# Mutations in a nanobody modelled against a Gallaecimonas DUF2383 domain-containing protein

Target, DUF2383 domain-containing protein: MRFKTVRDLIDHLAEAHLALSKLYQRLANHIDAERTRMMLHYLVDHEKGLSGQYSDYLKAHHSALDAWFDKAQDSDFIKKLTYVDLPGGASQQDVLALALKLDNQLLEEIEALVPLCPGQESRQVLEGTLKLAREAQHQFVHQTMRMQDL

Starting binder, a 126-residue nanobody (VHH): QVQLVESGGGLVQAGDSLRLSCAASGRTSGIGAMAWFRQAPGKEREFVAAIADIGSSTYYADSVRGRFTISKDNAKNTVNLRMNSLKSEDTAIYYCAADDFALIGGRDNPDLYDYWGQGTQVTVSS

This is the structural model for those sequences.
Amino acid sequence: MRFKTVRDLIDHLAEAHLALSKLYQRLANHIDAERTRMMLHYLVDHEKGLSGQYSDYLKAHHSALDAWFDKAQDSDFIKKLTYVDLPGGASQQDVLALALKLDNQLLEEIEALVPLCPGQESRQVLEGTLKLAREAQHQFVHQTMRMQDL
Amino acid sequence: QVQLVESGGGLVQAGDSLRLSCAASGRTSGIGAMAWFRQAPGKEREFVAAIADIGSSTYYADSVRGRFTISKDNAKNTVNLRMNSLKSEDTAIYYCAADDFALIGGRDNPDLYDYWGQGTQVTVSS
């Protein structure tokens, strides 16, 4: 996906997190251990909720969203998710490691665009986007670690 | 931004064993899988073995299953291929490959790997 504006990035994040929700459901369908499946089901709901939060963020910041980045960016993140899988015997730790690796790639996409913002208002929107993304990551890491203690 | 360097190739006799190593350097934290491919003269590059970062799952082509073992040393960012019971048909240039995503599926498809080494020659004489 190619994006040129802040709106394009946030639309991409909403789509990407919905695709992550679908990925985690697909993985859960062939995981052997119930506790590992439960962690994937939590991630399904987490990612679907986060996708909705990015959609809501679009509604709240409409004027800064049409700012153009200094150069267009490409992402094949969603396309590459079709090649992500886990073996049936995967552990809760394997699920957490996968979720972090995928989420960190989206964080890196946001971080790479902050210096390309043409002005302060668009930069503040991206910094808010990055804060939302980091807080969401902290939330799922904390919750999945609590699930491992059960 | 990842560099891959193979080592351990050479000339051996049929039935011998050989160990190949692939050292990764640069931005290695993003690597999802590492693999070995091989190419004999006049043939297309073929999959040999792969190891995924997450879950440490290993995968083998049918032609090498039971004879070859792939492993990784995370402390050294190194992937190894132990080749036992070598046959003349194992003669090829062996290439190390790595992806920069969380790829676990499609590991036998060379088009999904982002980084390639220069290769190391393995020659098995009868």

The site comprised helical stretches of the target and a loop running from V84 to P87. Initially, binder F101 in CDR3 lay among target F77, K80, L81, V84, L102 and Q105, while binder I54 in CDR2 rested on target D94, A97, L98 and K101. Binder I104 and G105 hydrogen-bonded to the backbone of target Y83.

All structures and effects came from computational prediction and may differ from real binding. Numbering is sequential along each chain rather than by an antibody scheme. Mutations refer to the binder, and the parent sequence is the best design up to that point.

## 1. Candidate G55T/G105R

Predicted affinity improved with G55T/G105R, which became the parent sequence. In CDR3, R105 kept the backbone bond to target Y83 and added packing and a salt bridge with target D85, despite lying near the positive target R26. In CDR2, T55 packed against target P87 and D94, where glycine had only grazed D94.

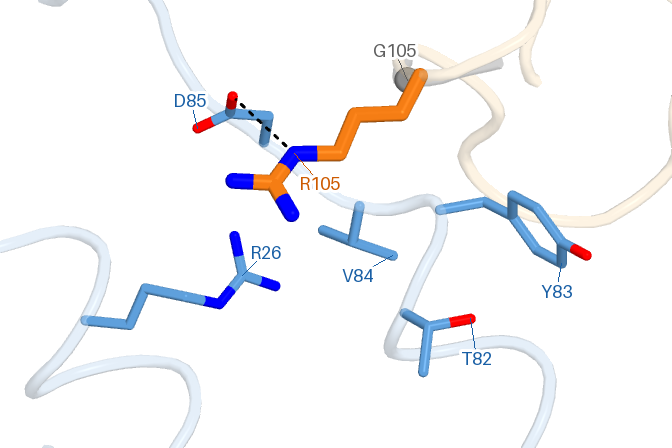
G105R beside target R26, Y83 and D85, with the old side chain gray, the new one orange and target residues blue. Each close-up shows one of several predicted models, with close polar atoms joined by dashes; the text goes by what most predictions agree on, which may be fewer bonds.

## 2. Candidate G32A/A33T/A102L

Once G32A/A33T/A102L was introduced, the modelled interaction strengthened, and all three were kept. A32 in CDR1 settled against target K101 and L102 in CDR3 against target L98, plausibly improving nonpolar packing, while T33 made no lasting contact. The salt bridge to target K80 passed from binder D100 to D99.

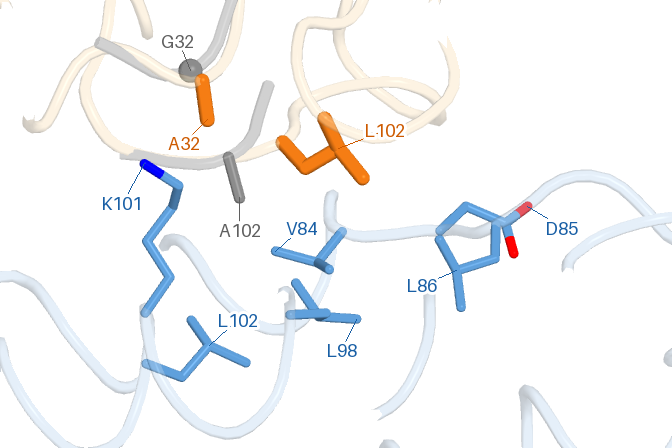
A102L and G32A with target V84, D85, L98 and K101.

## 3. Candidate S29Y/T55Y/L112I

S29Y/T55Y/L112I severely undermined the predicted interaction. Position 29 lost its hydrogen bond with target K101, and Y55 touched target P87 but no longer D94. I112 preserved leucine's contacts, so the bulky tyrosines were the likelier cause.

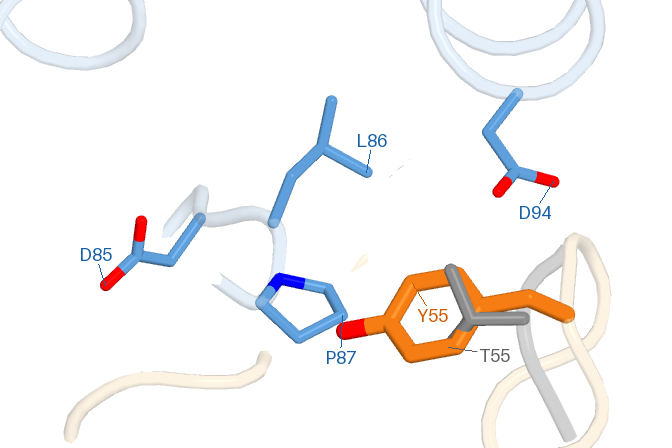
T55Y near target P87 and D94.

## 4. Candidate S29T/D99N/F101L

Predicted affinity fell sharply with S29T/D99N/F101L, and no reliable complex was obtained. D99N removed the charge paired with target K80, and F101L removed the aromatic ring lying among target F77, V84 and L102. Either loss could have mattered, as could altering S29, which had bonded to target K101.

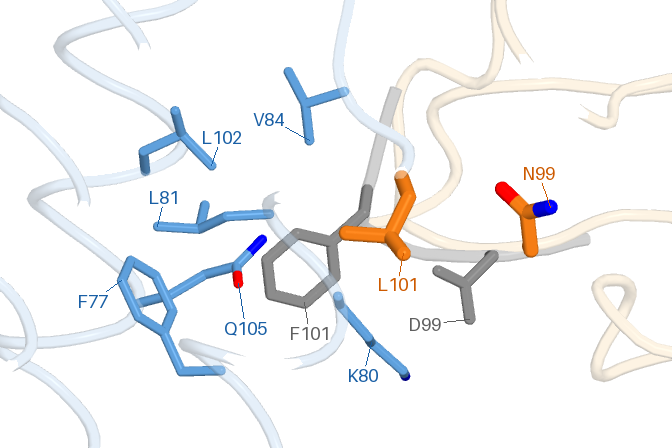
F101L and D99N with target F77, K80, V84 and L102.

## 5. Candidate S57T/L102I

With S57T/L102I in place, the modelled interaction was greatly weakened and the binder's position became uncertain. S57 had only brushed target P87, whereas binder L102 had packed on target L98. Both replacements branch next to the backbone, which may have strained their loops.

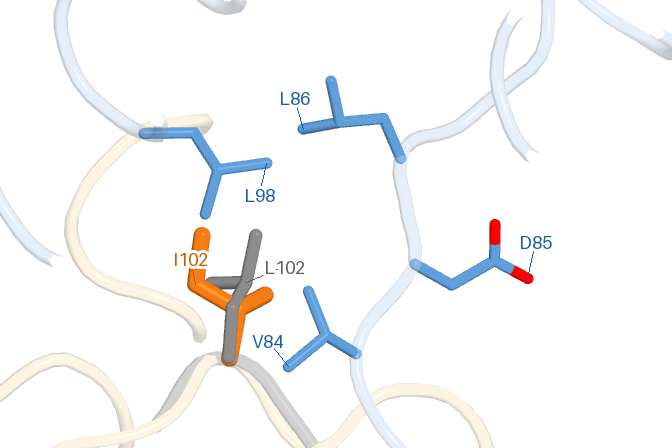
L102I near target D85 and L98.

## 6. Candidate L112G

L112G alone caused a large loss in the predicted interaction, leaving no dependable binding mode. This CDR3 leucine had packed on target Y83 and formed a backbone hydrogen bond with target K80. Glycine probably left the tyrosine uncovered and loosened the loop.

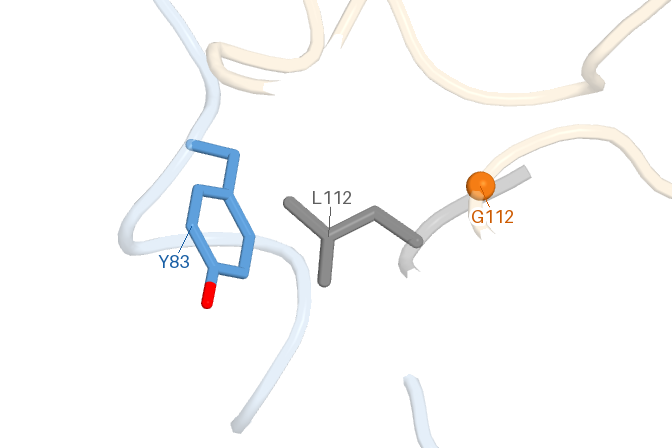
L112G beside target Y83.

## 7. Candidate T55G

Predicted affinity rose with T55G, and this reversion was carried forward. Glycine gave up most of threonine's contact with target P87 and D94, so packing did not explain the gain. The CDR2 turn may have preferred glycine's backbone freedom.

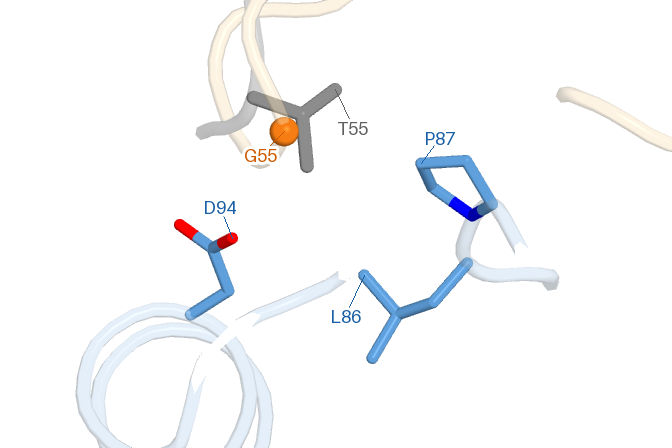
T55G near target L86, P87 and D94.

## 8. Candidate A32L/I54Y/R105H

After A32L/I54Y/R105H, the modelled interaction was much weaker and no credible complex formed. Larger side chains may have crowded target K101, against which both A32 and I54 had fitted. Histidine also lacked arginine's reach across target R26, Y83 and D85.

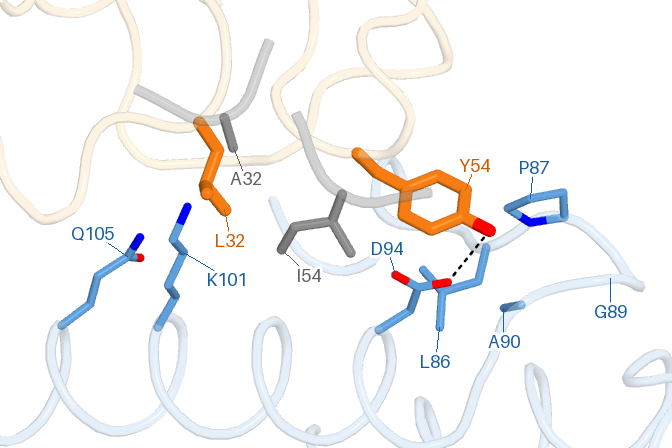
I54Y and A32L with target L86, D94 and K101.

## 9. Candidate G30Q/I31D/G106M

G30Q/I31D/G106M heavily undermined the predicted interaction, and the binder could not be placed reliably. G30 had made a backbone bond with target K101, while I31 and G106 had only skimmed target K101 and Y83, respectively. Replacing two glycines and a hydrophobic residue may have disturbed the loop shapes.

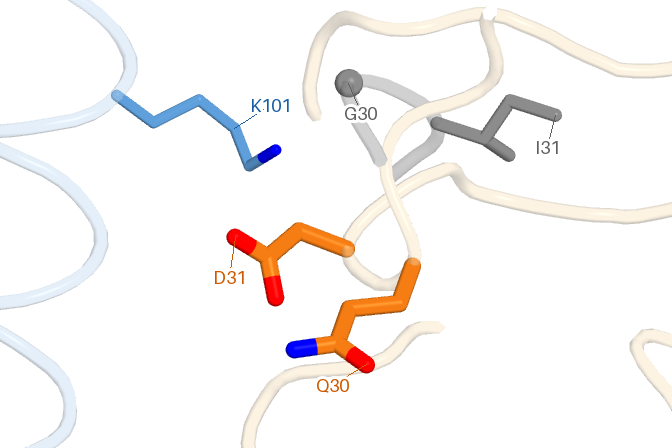
I31D and G30Q near target K101, with the variant laid onto the earlier design's pose.

## 10. Candidate L103M/L112W

Predicted affinity dropped steeply with L103M/L112W, again without a trustworthy pose. L103 had made little contact. Tryptophan may have been too large for leucine's place against target Y83, although it was not tested alone.

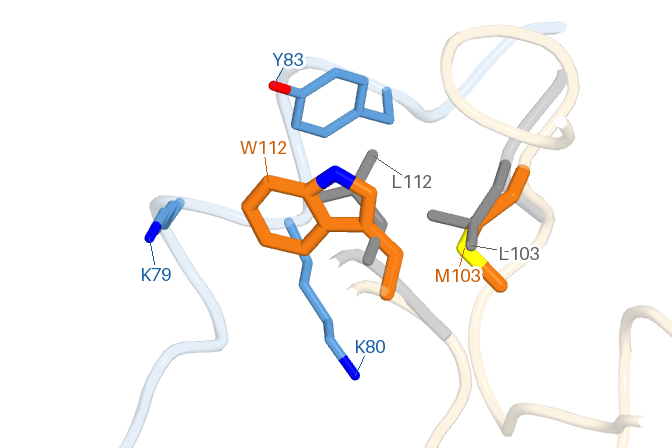
L112W and L103M with target K79, K80 and Y83.

## 11. Candidate G30P/L102D/G106F

Once G30P/L102D/G106F was made, the modelled interaction weakened greatly and no convincing arrangement remained. Aspartate would have brought negative charge near target L98 and the acidic D85. Proline and phenylalanine, each replacing a glycine, may also have constrained CDR1 and CDR3.

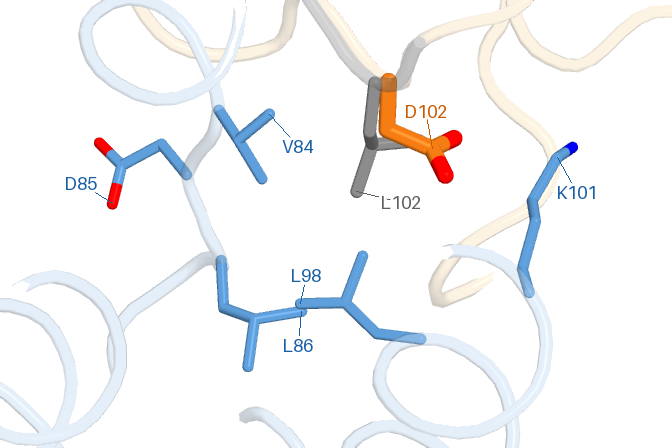
L102D near target D85, L98 and K101.

## 12. Candidate D100R/L102N/D114S

D100R/L102N/D114S reinforced the predicted interaction and became the parent sequence. R100 kept the backbone bond with target Q105 and added a salt bridge to target E108. N102 traded packing on target L98 for hydrogen bonds to the backbone of target D85, and binder I54 and I104 gained contact with target L86. S114 gave up a salt bridge to target K80 but relieved a likely repulsion from target D76. No mutation could be credited individually.

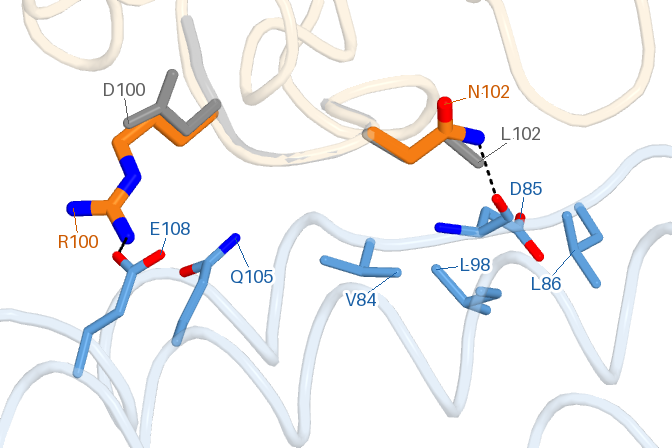
L102N and D100R with target D85, L98, Q105 and E108.

## 13. Candidate S29N/G30E/L112V

Predicted affinity was about unchanged with S29N/G30E/L112V, so the parent sequence stayed. N29 and E30 both formed backbone bonds with target K101, though E30 sat near the like-charged target E108. V112 still packed on target Y83, suggesting that a smaller aliphatic residue could serve there.

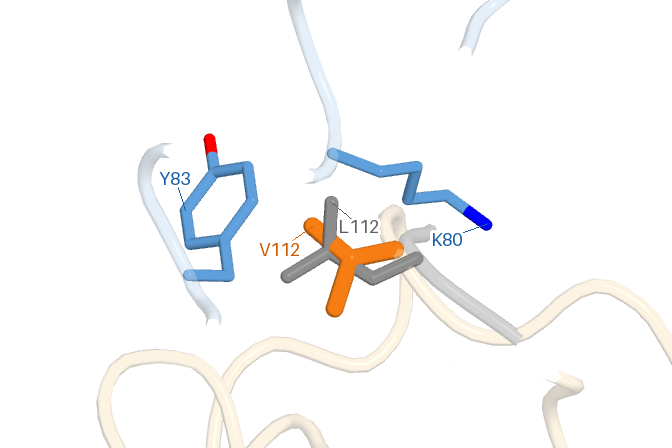
L112V beside target K80 and Y83.

## 14. Candidate I31L/G106A

With I31L/G106A, the modelled interaction weakened. L31 gained a backbone bond with target K101, and A106 packed on target Y83. However, binder I104 lost its packing on target L86 and binder L112 its packing on target K80, hinting at a shift in CDR3.

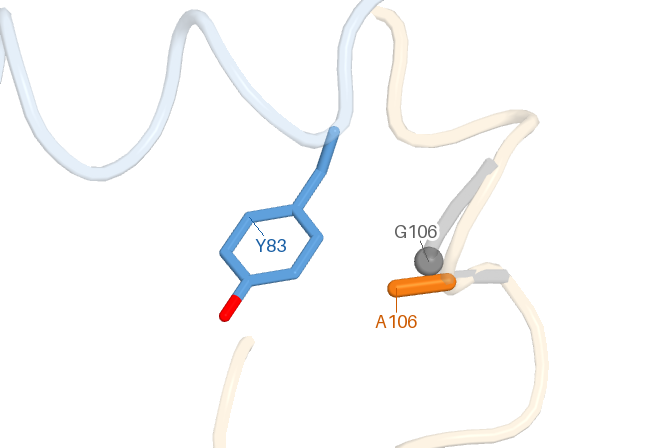
G106A beside target Y83.

## 15. Candidate N102L/G106A

N102L/G106A undermined the predicted interaction. Leucine regained contact with target L98 but forfeited the bonds to target D85, and packing on target L86 was lost. A106 again met target Y83, and either mutation could have been responsible.

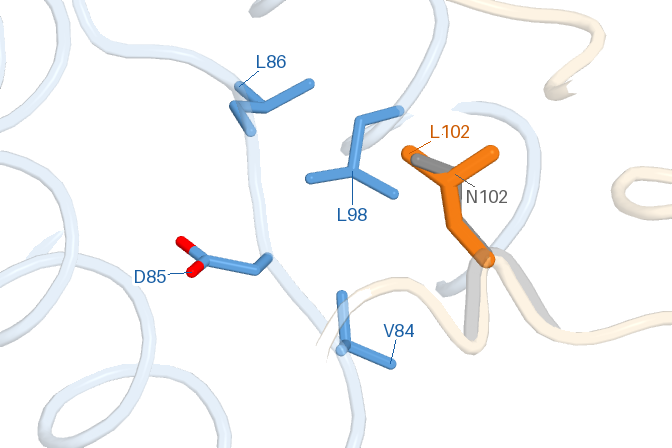
N102L with target D85, L86 and L98.

## 16. Candidate D99S

Predicted affinity declined greatly with D99S alone. Short, neutral serine lost the salt bridge to target K80, and a new hydrogen bond from binder S114 to that lysine did not compensate. Together with the D99N-containing candidate, this suggested a need for negative charge here.

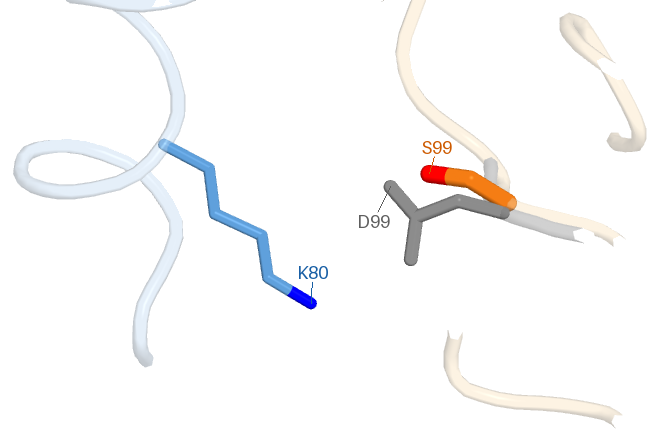
D99S beside target K80.

## 17. Candidate N102Q

After N102Q, the modelled interaction was essentially preserved, and the parent sequence was retained. Glutamine kept the backbone-to-backbone bond with target D85 but not asparagine's additional bond, which therefore seemed dispensable.

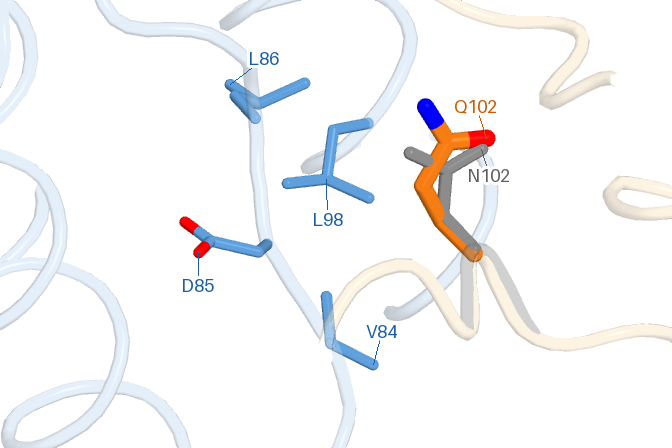
N102Q near target V84, D85 and L86.

## 18. Candidate G30S/N102L/G106A

G30S/N102L/G106A weakened the predicted interaction. S30, like glycine, hardly reached target K101. The other changes resembled those of candidate 15, with L102 on target L98, A106 on target Y83, and the bonds to target D85 and packing on target L86 gone.

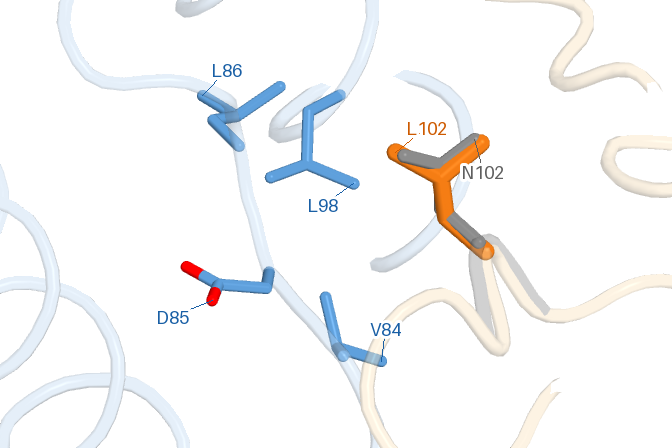
N102L with target V84, D85, L86 and L98.

## Final design and preferences of the target

Candidate 12 was the best design, with a confidently modelled interface and a far better predicted interaction than the starting binder. It carried G32A/A33T/D100R/A102N/G105R/D114S.

Final sequence: QVQLVESGGGLVQAGDSLRLSCAASGRTSGIATMAWFRQAPGKEREFVAAIADIGSSTYYADSVRGRFTISKDNAKNTVNLRMNSLKSEDTAIYYCAADRFNLIRGRDNPDLYSYWGQGTQVTVSS

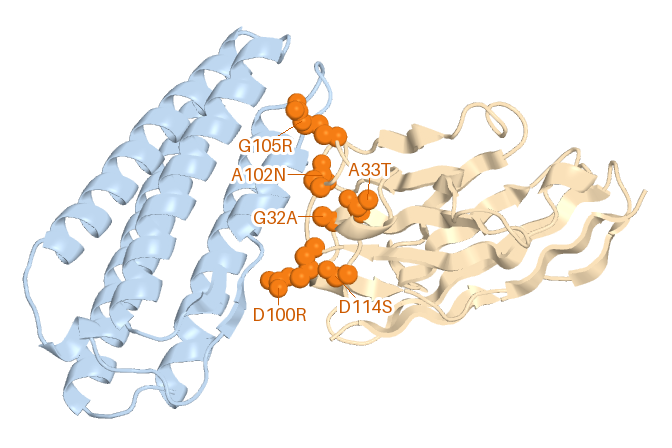
The whole final complex, with the target pale blue, the binder pale orange and side chains that differ from the start as orange spheres.

The predictions favored an interface carried mainly by CDR3. Single mutations gave the clearest support for an acidic residue at binder position 99 facing target K80, for keeping a side chain at 112, where leucine and valine both packed on target Y83, and for glycine at 55. At 102, asparagine or glutamine suited backbone pairing with target D85.

On less direct evidence, the predictions favored arginine at binder position 100 near target E108, and at 105 along target Y83 and D85. The best design also kept binder F101 among target F77, V84 and L102, binder I54 against target L86 and L98, and a small alanine at 32 against target K101.

The changes to avoid were removing the charge at 99 and stripping the side chain from 112. Bulky replacements at 32, 54, 55 or 112, isoleucine or aspartate at 102, and every substitution tried at G106 also accompanied poorer predictions, though always alongside other mutations.